Researcher: The target is a coil containing protein from unclassified Ackermannviridae: MDPKLDGVTHINIYSRGGTELGQLMSNFTRSPFTLKEHGRFDSIEGLWYWLALYNHDLPPNHDHNLMVDTLRAVSGTVAKNRGRELKLKLIAYAPDEMPEDAFQDVINEAIGERICNDDRLVALLNDSTLPFTHYYVFNGVSKDANNHPWLLECWERARRILKRMIKREEAYEVNRQQQQG

The starting nanobody, numbered sequentially along its chain, is: QVQLVETGGGLVQAGGSLRLSCAASGRDSSVRYFAWFRQAPGTEREFVALISLLGNTHYADSVKGRFVISRDNDKNMAYLQMNSLKSEDTAIYYCGAIRRRRSSNLDSPSAYAYWGQGTQVTVSS

Folding the sequences together gives this model.
Amino acid sequence: MDPKLDGVTHINIYSRGGTELGQLMSNFTRSPFTLKEHGRFDSIEGLWYWLALYNHDLPPNHDHNLMVDTLRAVSGTVAKNRGRELKLKLIAYAPDEMPEDAFQDVINEAIGERICNDDRLVALLNDSTLPFTHYYVFNGVSKDANNHPWLLECWERARRILKRMIKREEAYEVNRQQQQG
Amino acid sequence: QVQLVETGGGLVQAGGSLRLSCAASGRDSSVRYFAWFRQAPGTEREFVALISLLGNTHYADSVKGRFVISRDNDKNMAYLQMNSLKSEDTAIYYCGAIRRRRSSNLDSPSAYAYWGQGTQVTVSS
């Protein structure tokens, strides 16, 4: 994938990408949201590590969970670095791996909450048509990072849902104005 | 402003099924969350199920495995398929909605800005 064509042939979901939309969709983005079962997080990156490390068989005030909960209020490289550090340090009470479909369902909820909380994200998603992709860029060269194709599919589906909803709202306003005018 | 209308209530024998519908309409009527609550005489409104914009669902423990919430974003509707009904499911069922999430406690009626009139579900033994 050619990084120079980001915003021309595709939208790269990447914190240092070429488009505002791609940057905003990044897991690194600070965009606080609240999940029904798991509470508040500042970023999907923090949530991602939190899901892997939090031990639900322990009390919330257990030292393990207190350290994992520091992931709730971080974003960007801080979230990534802390998550990696905690993963190495918190072996004694490491939880079993979360089933893949359950993990994806939580991330899907987080994406929906981001959309509900961010009118700019909504506008950019609605105005966009290019396919989503995810790769890193080092010294102007793309490096494949697409380990989670389901995440790209989740954003594509979210965009489709959003576009249909906005189209319906616009049609309602046209009909209302014609009936009143 | 969002207007909600519930339909599909009625009398049904224990073990039977009903499907409730909730139609949302009005200015800027796109609903981020639909929820069903229920209220039996002498009780407070009780959470039953909710569904998010992207289809994430949550259920009260008392209905898990028996009830299925769904939504049709094209029609701006939510549904509650109620199976294996029990007498304790007898209640007025209310559809609630919010356009934007502002509270972390979606199990509380106070989280929802818009309500329908309710539809009666009666489960006979």

Modeller: All structures and changes in binding here are predictions, not measurements.

Researcher: If the binder carries R100Y in CDR3, does its binding get stronger?

Modeller: No, it is predicted to weaken sharply. The arginine only grazes target D119, and tyrosine finds no lasting partner. Losing a positive charge near that acid may matter, but these contacts hardly explain so large a drop.

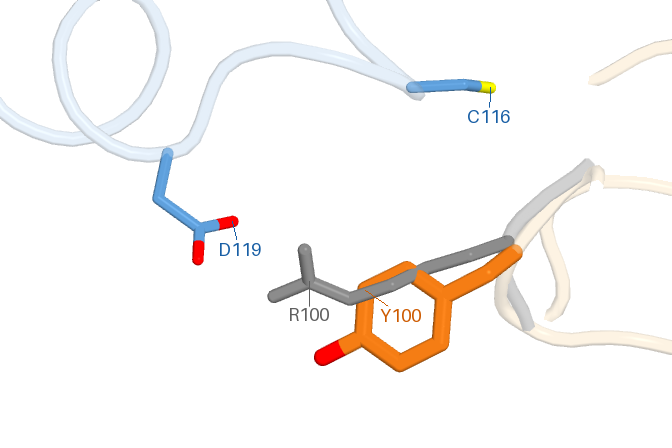
R100Y near target C116 and D119, with the old side chain gray, the new one orange and target residues blue. Dashes in these pictures mark polar contacts in a single prediction; only those that persist from model to model count as bonds in the text.

Researcher: Any binding penalty from N56H in CDR2?

Modeller: Yes, a large predicted penalty. Asparagine hydrogen-bonds to target D105, N108 and the backbone of E109. Histidine keeps bonds to D105 and E109 but loses the one to N108, and binder L54 also loses touch with N108. The ring probably disturbs a network suited to a small amide.

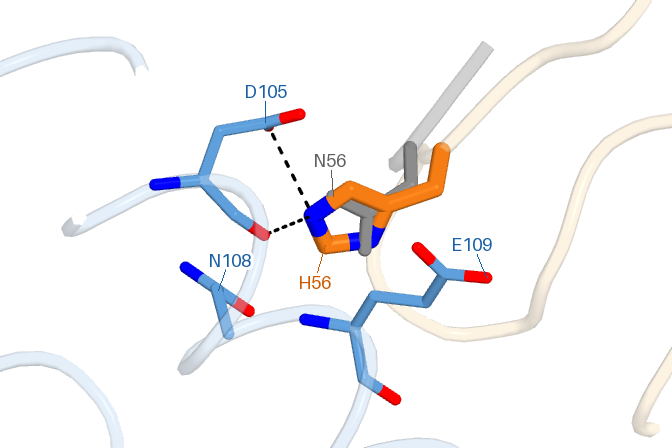
N56H beside target D105, N108 and E109.

Researcher: Does the D28F/L53F/R100S variant still hold onto the target as well as before?

Modeller: Yes, about as well in the prediction. In CDR1, F28 removes a negative charge near target E169. In CDR2, F53 extends leucine's contact with target I161 and M165 to G112, I115 and C116. S100 has no stable partner, and backbone hydrogen bonds are lost elsewhere, so gains and losses may cancel. The starting sequence remains the working design.

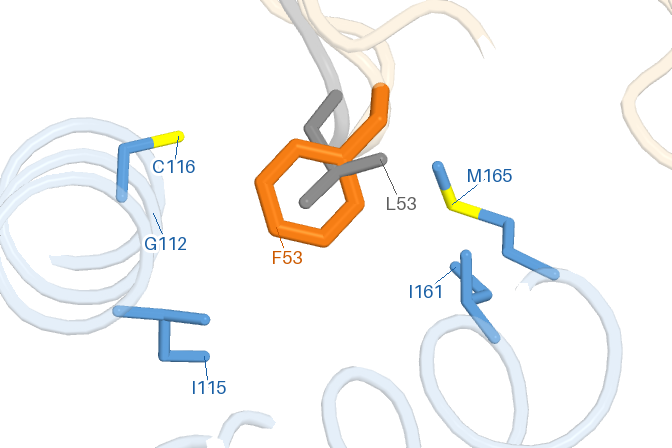
L53F among target G112, I115, C116, I161 and M165.

Researcher: Would N56G/S104R strengthen binding?

Modeller: No, predicted binding falls steeply, and the complex cannot be placed reliably. Glycine has no side chain for N56's hydrogen bonds, while CDR3's S104 had no regular contact to lose. That makes N56G the likelier cause, though this round cannot separate them.

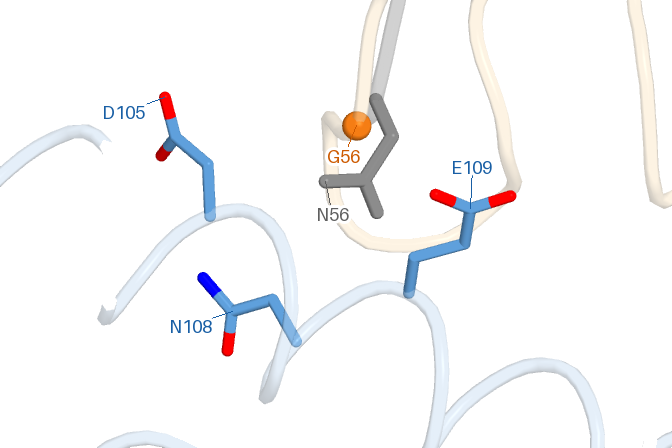
N56G with target D105, N108 and E109.

Researcher: Is there a penalty for R27I/L106E?

Modeller: Yes, a heavy predicted one, with no dependable binding mode. Isoleucine cannot form the salt bridge from CDR1's R27 to target E173, and glutamate puts a charge where CDR3's L106 brushed target K36. Either could be responsible.

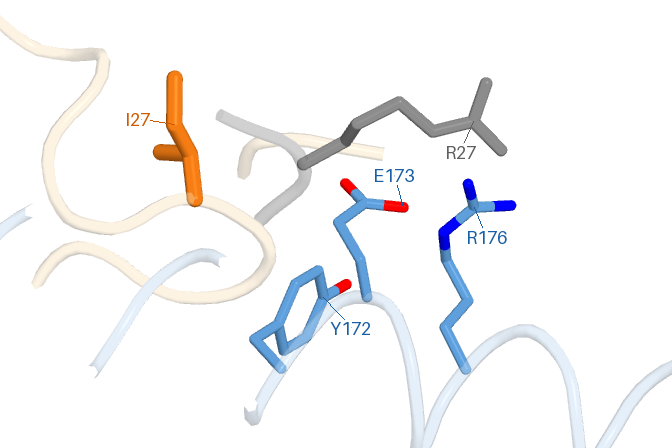
R27I near target Y172, E173 and R176.

Researcher: Does Y33H/L53E hold on as well as the working design?

Modeller: No, it is predicted to hold far less well, and its placement is uncertain. CDR1's Y33 was hydrogen-bonded to target E113, and L53 lay against target I161 and M165. Burying a carboxylate against those hydrophobic side chains is plausibly costly, but the substitutions aren't separated.

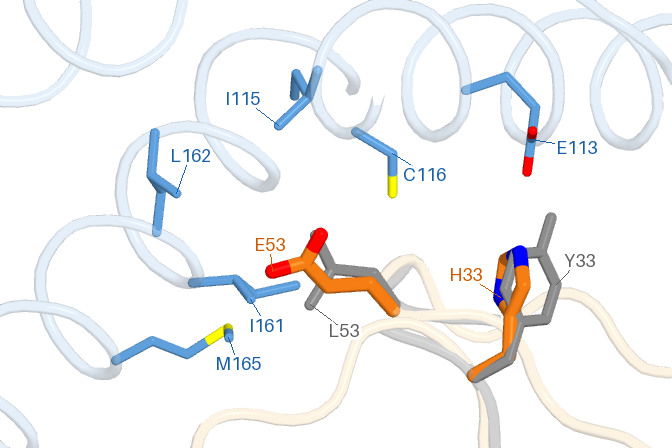
Y33H/L53E overlaid on the earlier design's pose, with target residues including E113, I161 and M165.

Researcher: With V31L/H58Y, would binding get stronger?

Modeller: Yes, it is predicted to strengthen. In CDR2, histidine 58 rested on target K36; tyrosine also reaches E37 and hydrogen-bonds to E109, which suits its longer, hydroxyl-tipped ring. CDR1's L31 only skims target M165, as valine did, and binder R99 gains a salt bridge to target E169. Neither substitution earns sole credit, and both enter the working design.

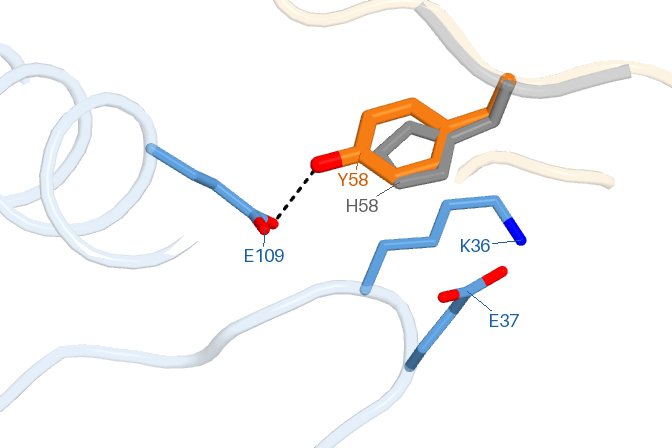
H58Y with target K36, E37 and E109.

Researcher: Any penalty from L54I in CDR2?

Modeller: Yes, a severe one in the prediction, leaving no trustworthy complex. Leucine nestles among target N108, I111, G112 and A158, with its backbone hydrogen-bonded to N108 and R157. Isoleucine is similarly hydrophobic but branches nearer the backbone, so shape seems to matter here.

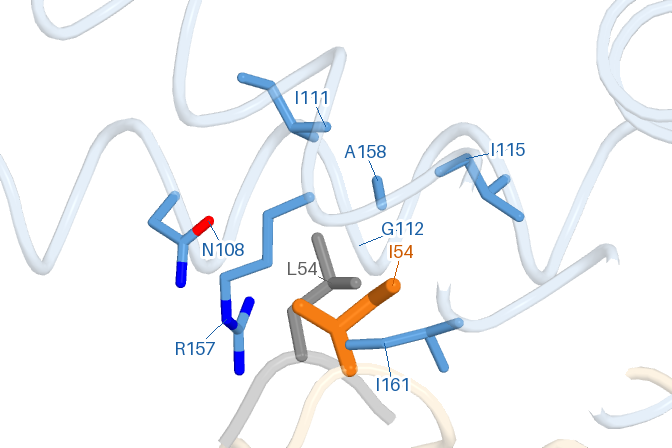
L54I among target residues including N108, I111, G112, R157 and A158.

Researcher: Does the neighbouring L53I variant keep its grip?

Modeller: Yes, predicted binding is about the same. Isoleucine retains target M165 and trades I161 for G112. This position appears to tolerate different hydrophobic shapes, but the working design keeps leucine.

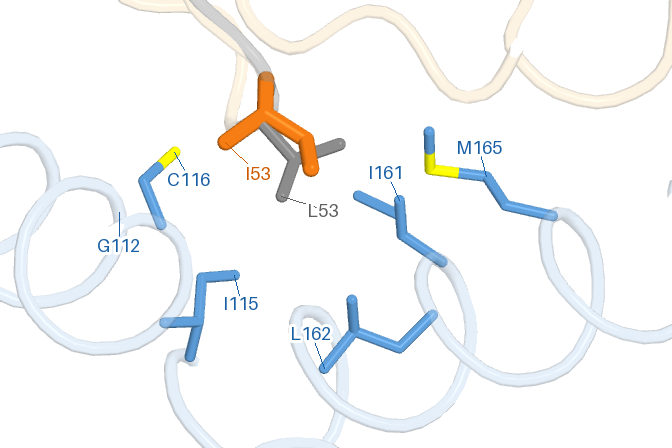
L53I with target residues including G112, I161 and M165.

Researcher: Would D28Y/Y33H/D107N make binding stronger?

Modeller: No, it is expected to weaken instead. Y28 removes a like charge near target E169 and makes a backbone hydrogen bond to it. H33 keeps the bond to target E113 and lies against C116. In CDR3, N107 reduces a salt bridge with target K36 to a hydrogen bond. Binder R99 also loses its bridge to E169 and N73 its bond to target R168. Those losses may outweigh the gains.

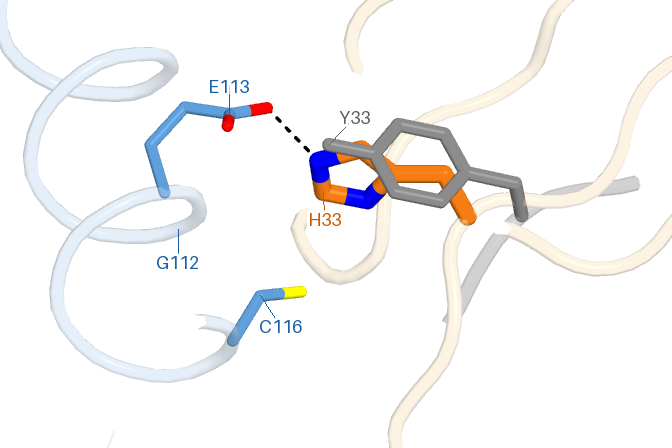
Y33H beside target G112, E113 and C116.

Researcher: Is there a penalty from Y33H/S52L/D107N?

Modeller: None; it's a predicted bonus. H33 and N107 again hydrogen-bond to target E113 and K36. CDR2's S52 had no consistent contact, whereas leucine leans on target E109, probably covering its nonpolar stem. Comparison with the previous round suggests that S52L helps, D28Y hurts, or both. All three substitutions join the working design.

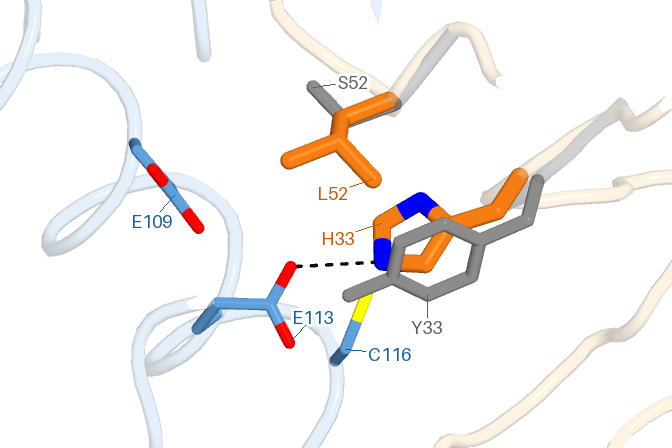
Y33H and S52L with target E109, E113 and C116.

Researcher: Does R102T in CDR3 hold on as well as before?

Modeller: Yes, and even better, by the prediction. Neither side chain has a lasting contact with the target, so contacts don't explain the gain. Less charge crowding in this arginine-rich loop is one possibility. T102 is carried forward.

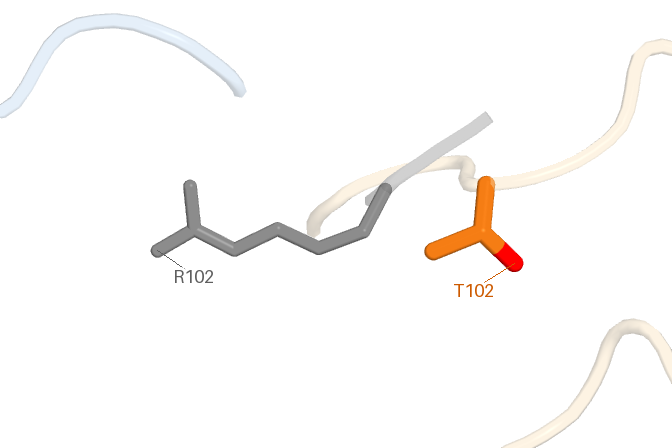
R102T, with no target residue close enough to draw.

Researcher: If the binder carries R99L, does binding strengthen?

Modeller: No, it is predicted to weaken. In the current working design, this CDR3 arginine forms a salt bridge with target D119, rests on C116 and hydrogen-bonds to its backbone. Leucine keeps none of that, presumably lacking the reach and charge.

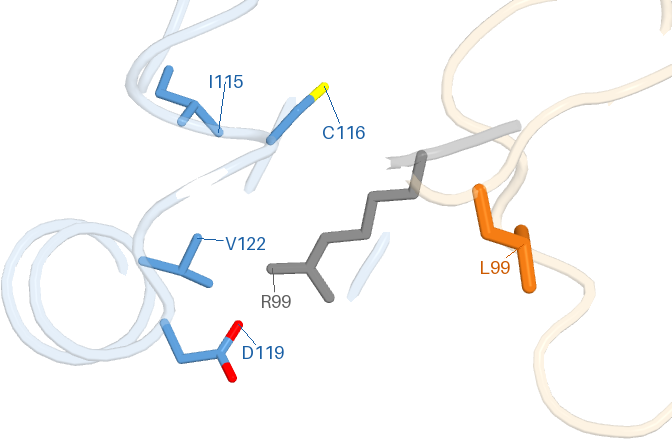
R99L near target I115, C116, D119 and V122.

Researcher: Any penalty from L54P?

Modeller: Yes, a large computed penalty, and no reliable placement. Proline lacks a backbone NH, constrains the loop and cannot reach as leucine does toward target I111 and A158. Together with L54I, this suggests a site that needs leucine's particular geometry.

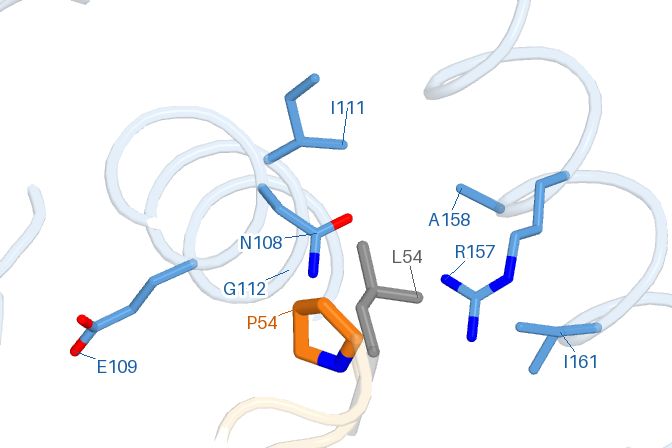
L54P overlaid on the earlier design's pose, with target residues including N108, I111, R157 and A158.

Researcher: Does G26Q/R100G still hold on as well?

Modeller: No, it holds less well in the model. CDR1's Q26, like glycine, merely brushes target Y172. R100 by now has a salt bridge to target D119 and a hydrogen bond to the backbone of N117, and glycine loses both. That is the likelier cause, though binder S30 also slips away from target M165.

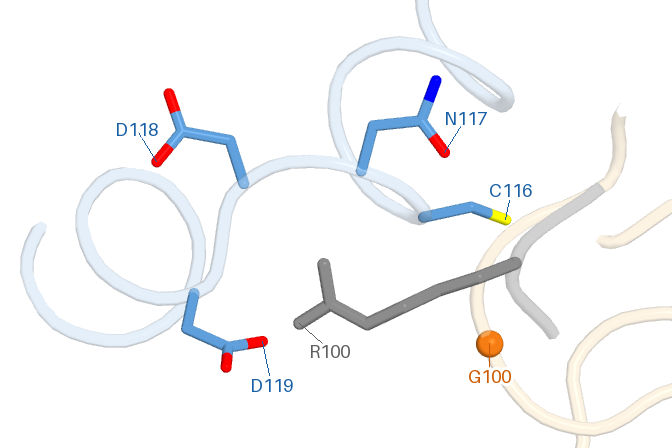
R100G beside target C116, N117, D118 and D119.

Researcher: Would L31Y/R99E/L106F strengthen binding?

Modeller: No, predicted binding weakens greatly. L31 now sits against target V122 and L162; tyrosine keeps these and adds I166, while F106 settles against target K36. But E99 loses arginine's contacts and brings a negative charge toward target D119. That reversal probably dominates, consistent with R99L, although it isn't isolated.

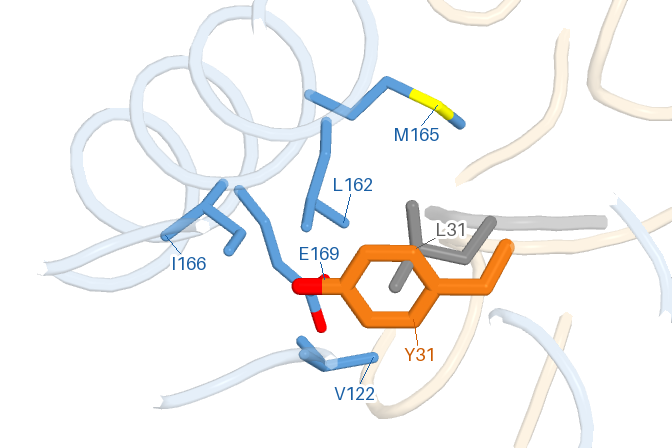
L31Y among target V122, L162, M165, I166 and E169.

Researcher: Which design comes out best overall?

Modeller: The one carrying V31L/Y33H/S52L/H58Y/R102T/D107N, which has a confidently modelled interface and is predicted to bind far better than the start: QVQLVETGGGLVQAGGSLRLSCAASGRDSSLRHFAWFRQAPGTEREFVALILLLGNTYYADSVKGRFVISRDNDKNMAYLQMNSLKSEDTAIYYCGAIRRRTSSNLNSPSAYAYWGQGTQVTVSS

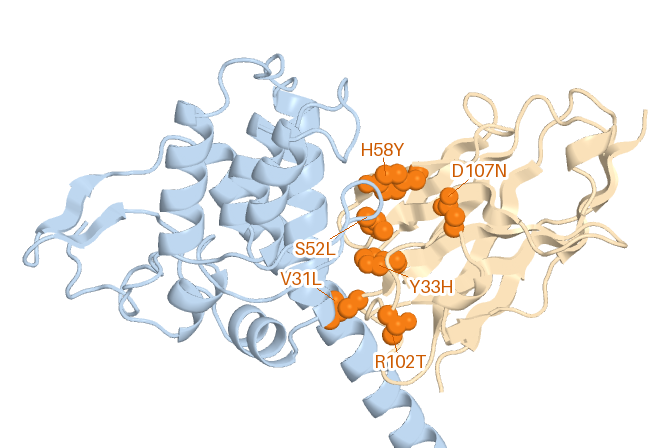
The final complex, with the target pale blue, the binder pale orange and side chains differing from the start as orange spheres.

Researcher: What does this target want from a binder?

Modeller: The predictions favor a precisely fitted CDR2: leucine at 54 against target I111, G112 and A158, and asparagine at 56 for hydrogen bonds to D105 and N108. Hydrophobic side chains suit binder positions 31 and 53, around target V122, L162 and M165, with some freedom of shape at 53. L52 and Y58 meet target E109, while H33 and N107 hydrogen-bond to E113 and K36, though each arrived alongside other substitutions.

They also favor arginines at 99 and 100 facing target D119, and R101, never varied, pairs with E109 and E113. At 102, which faces no target residue, threonine is preferred to arginine. Avoid reshaping 54 or 56, removing the arginines that meet D119 and, more tentatively, putting an acid at 53 or 99.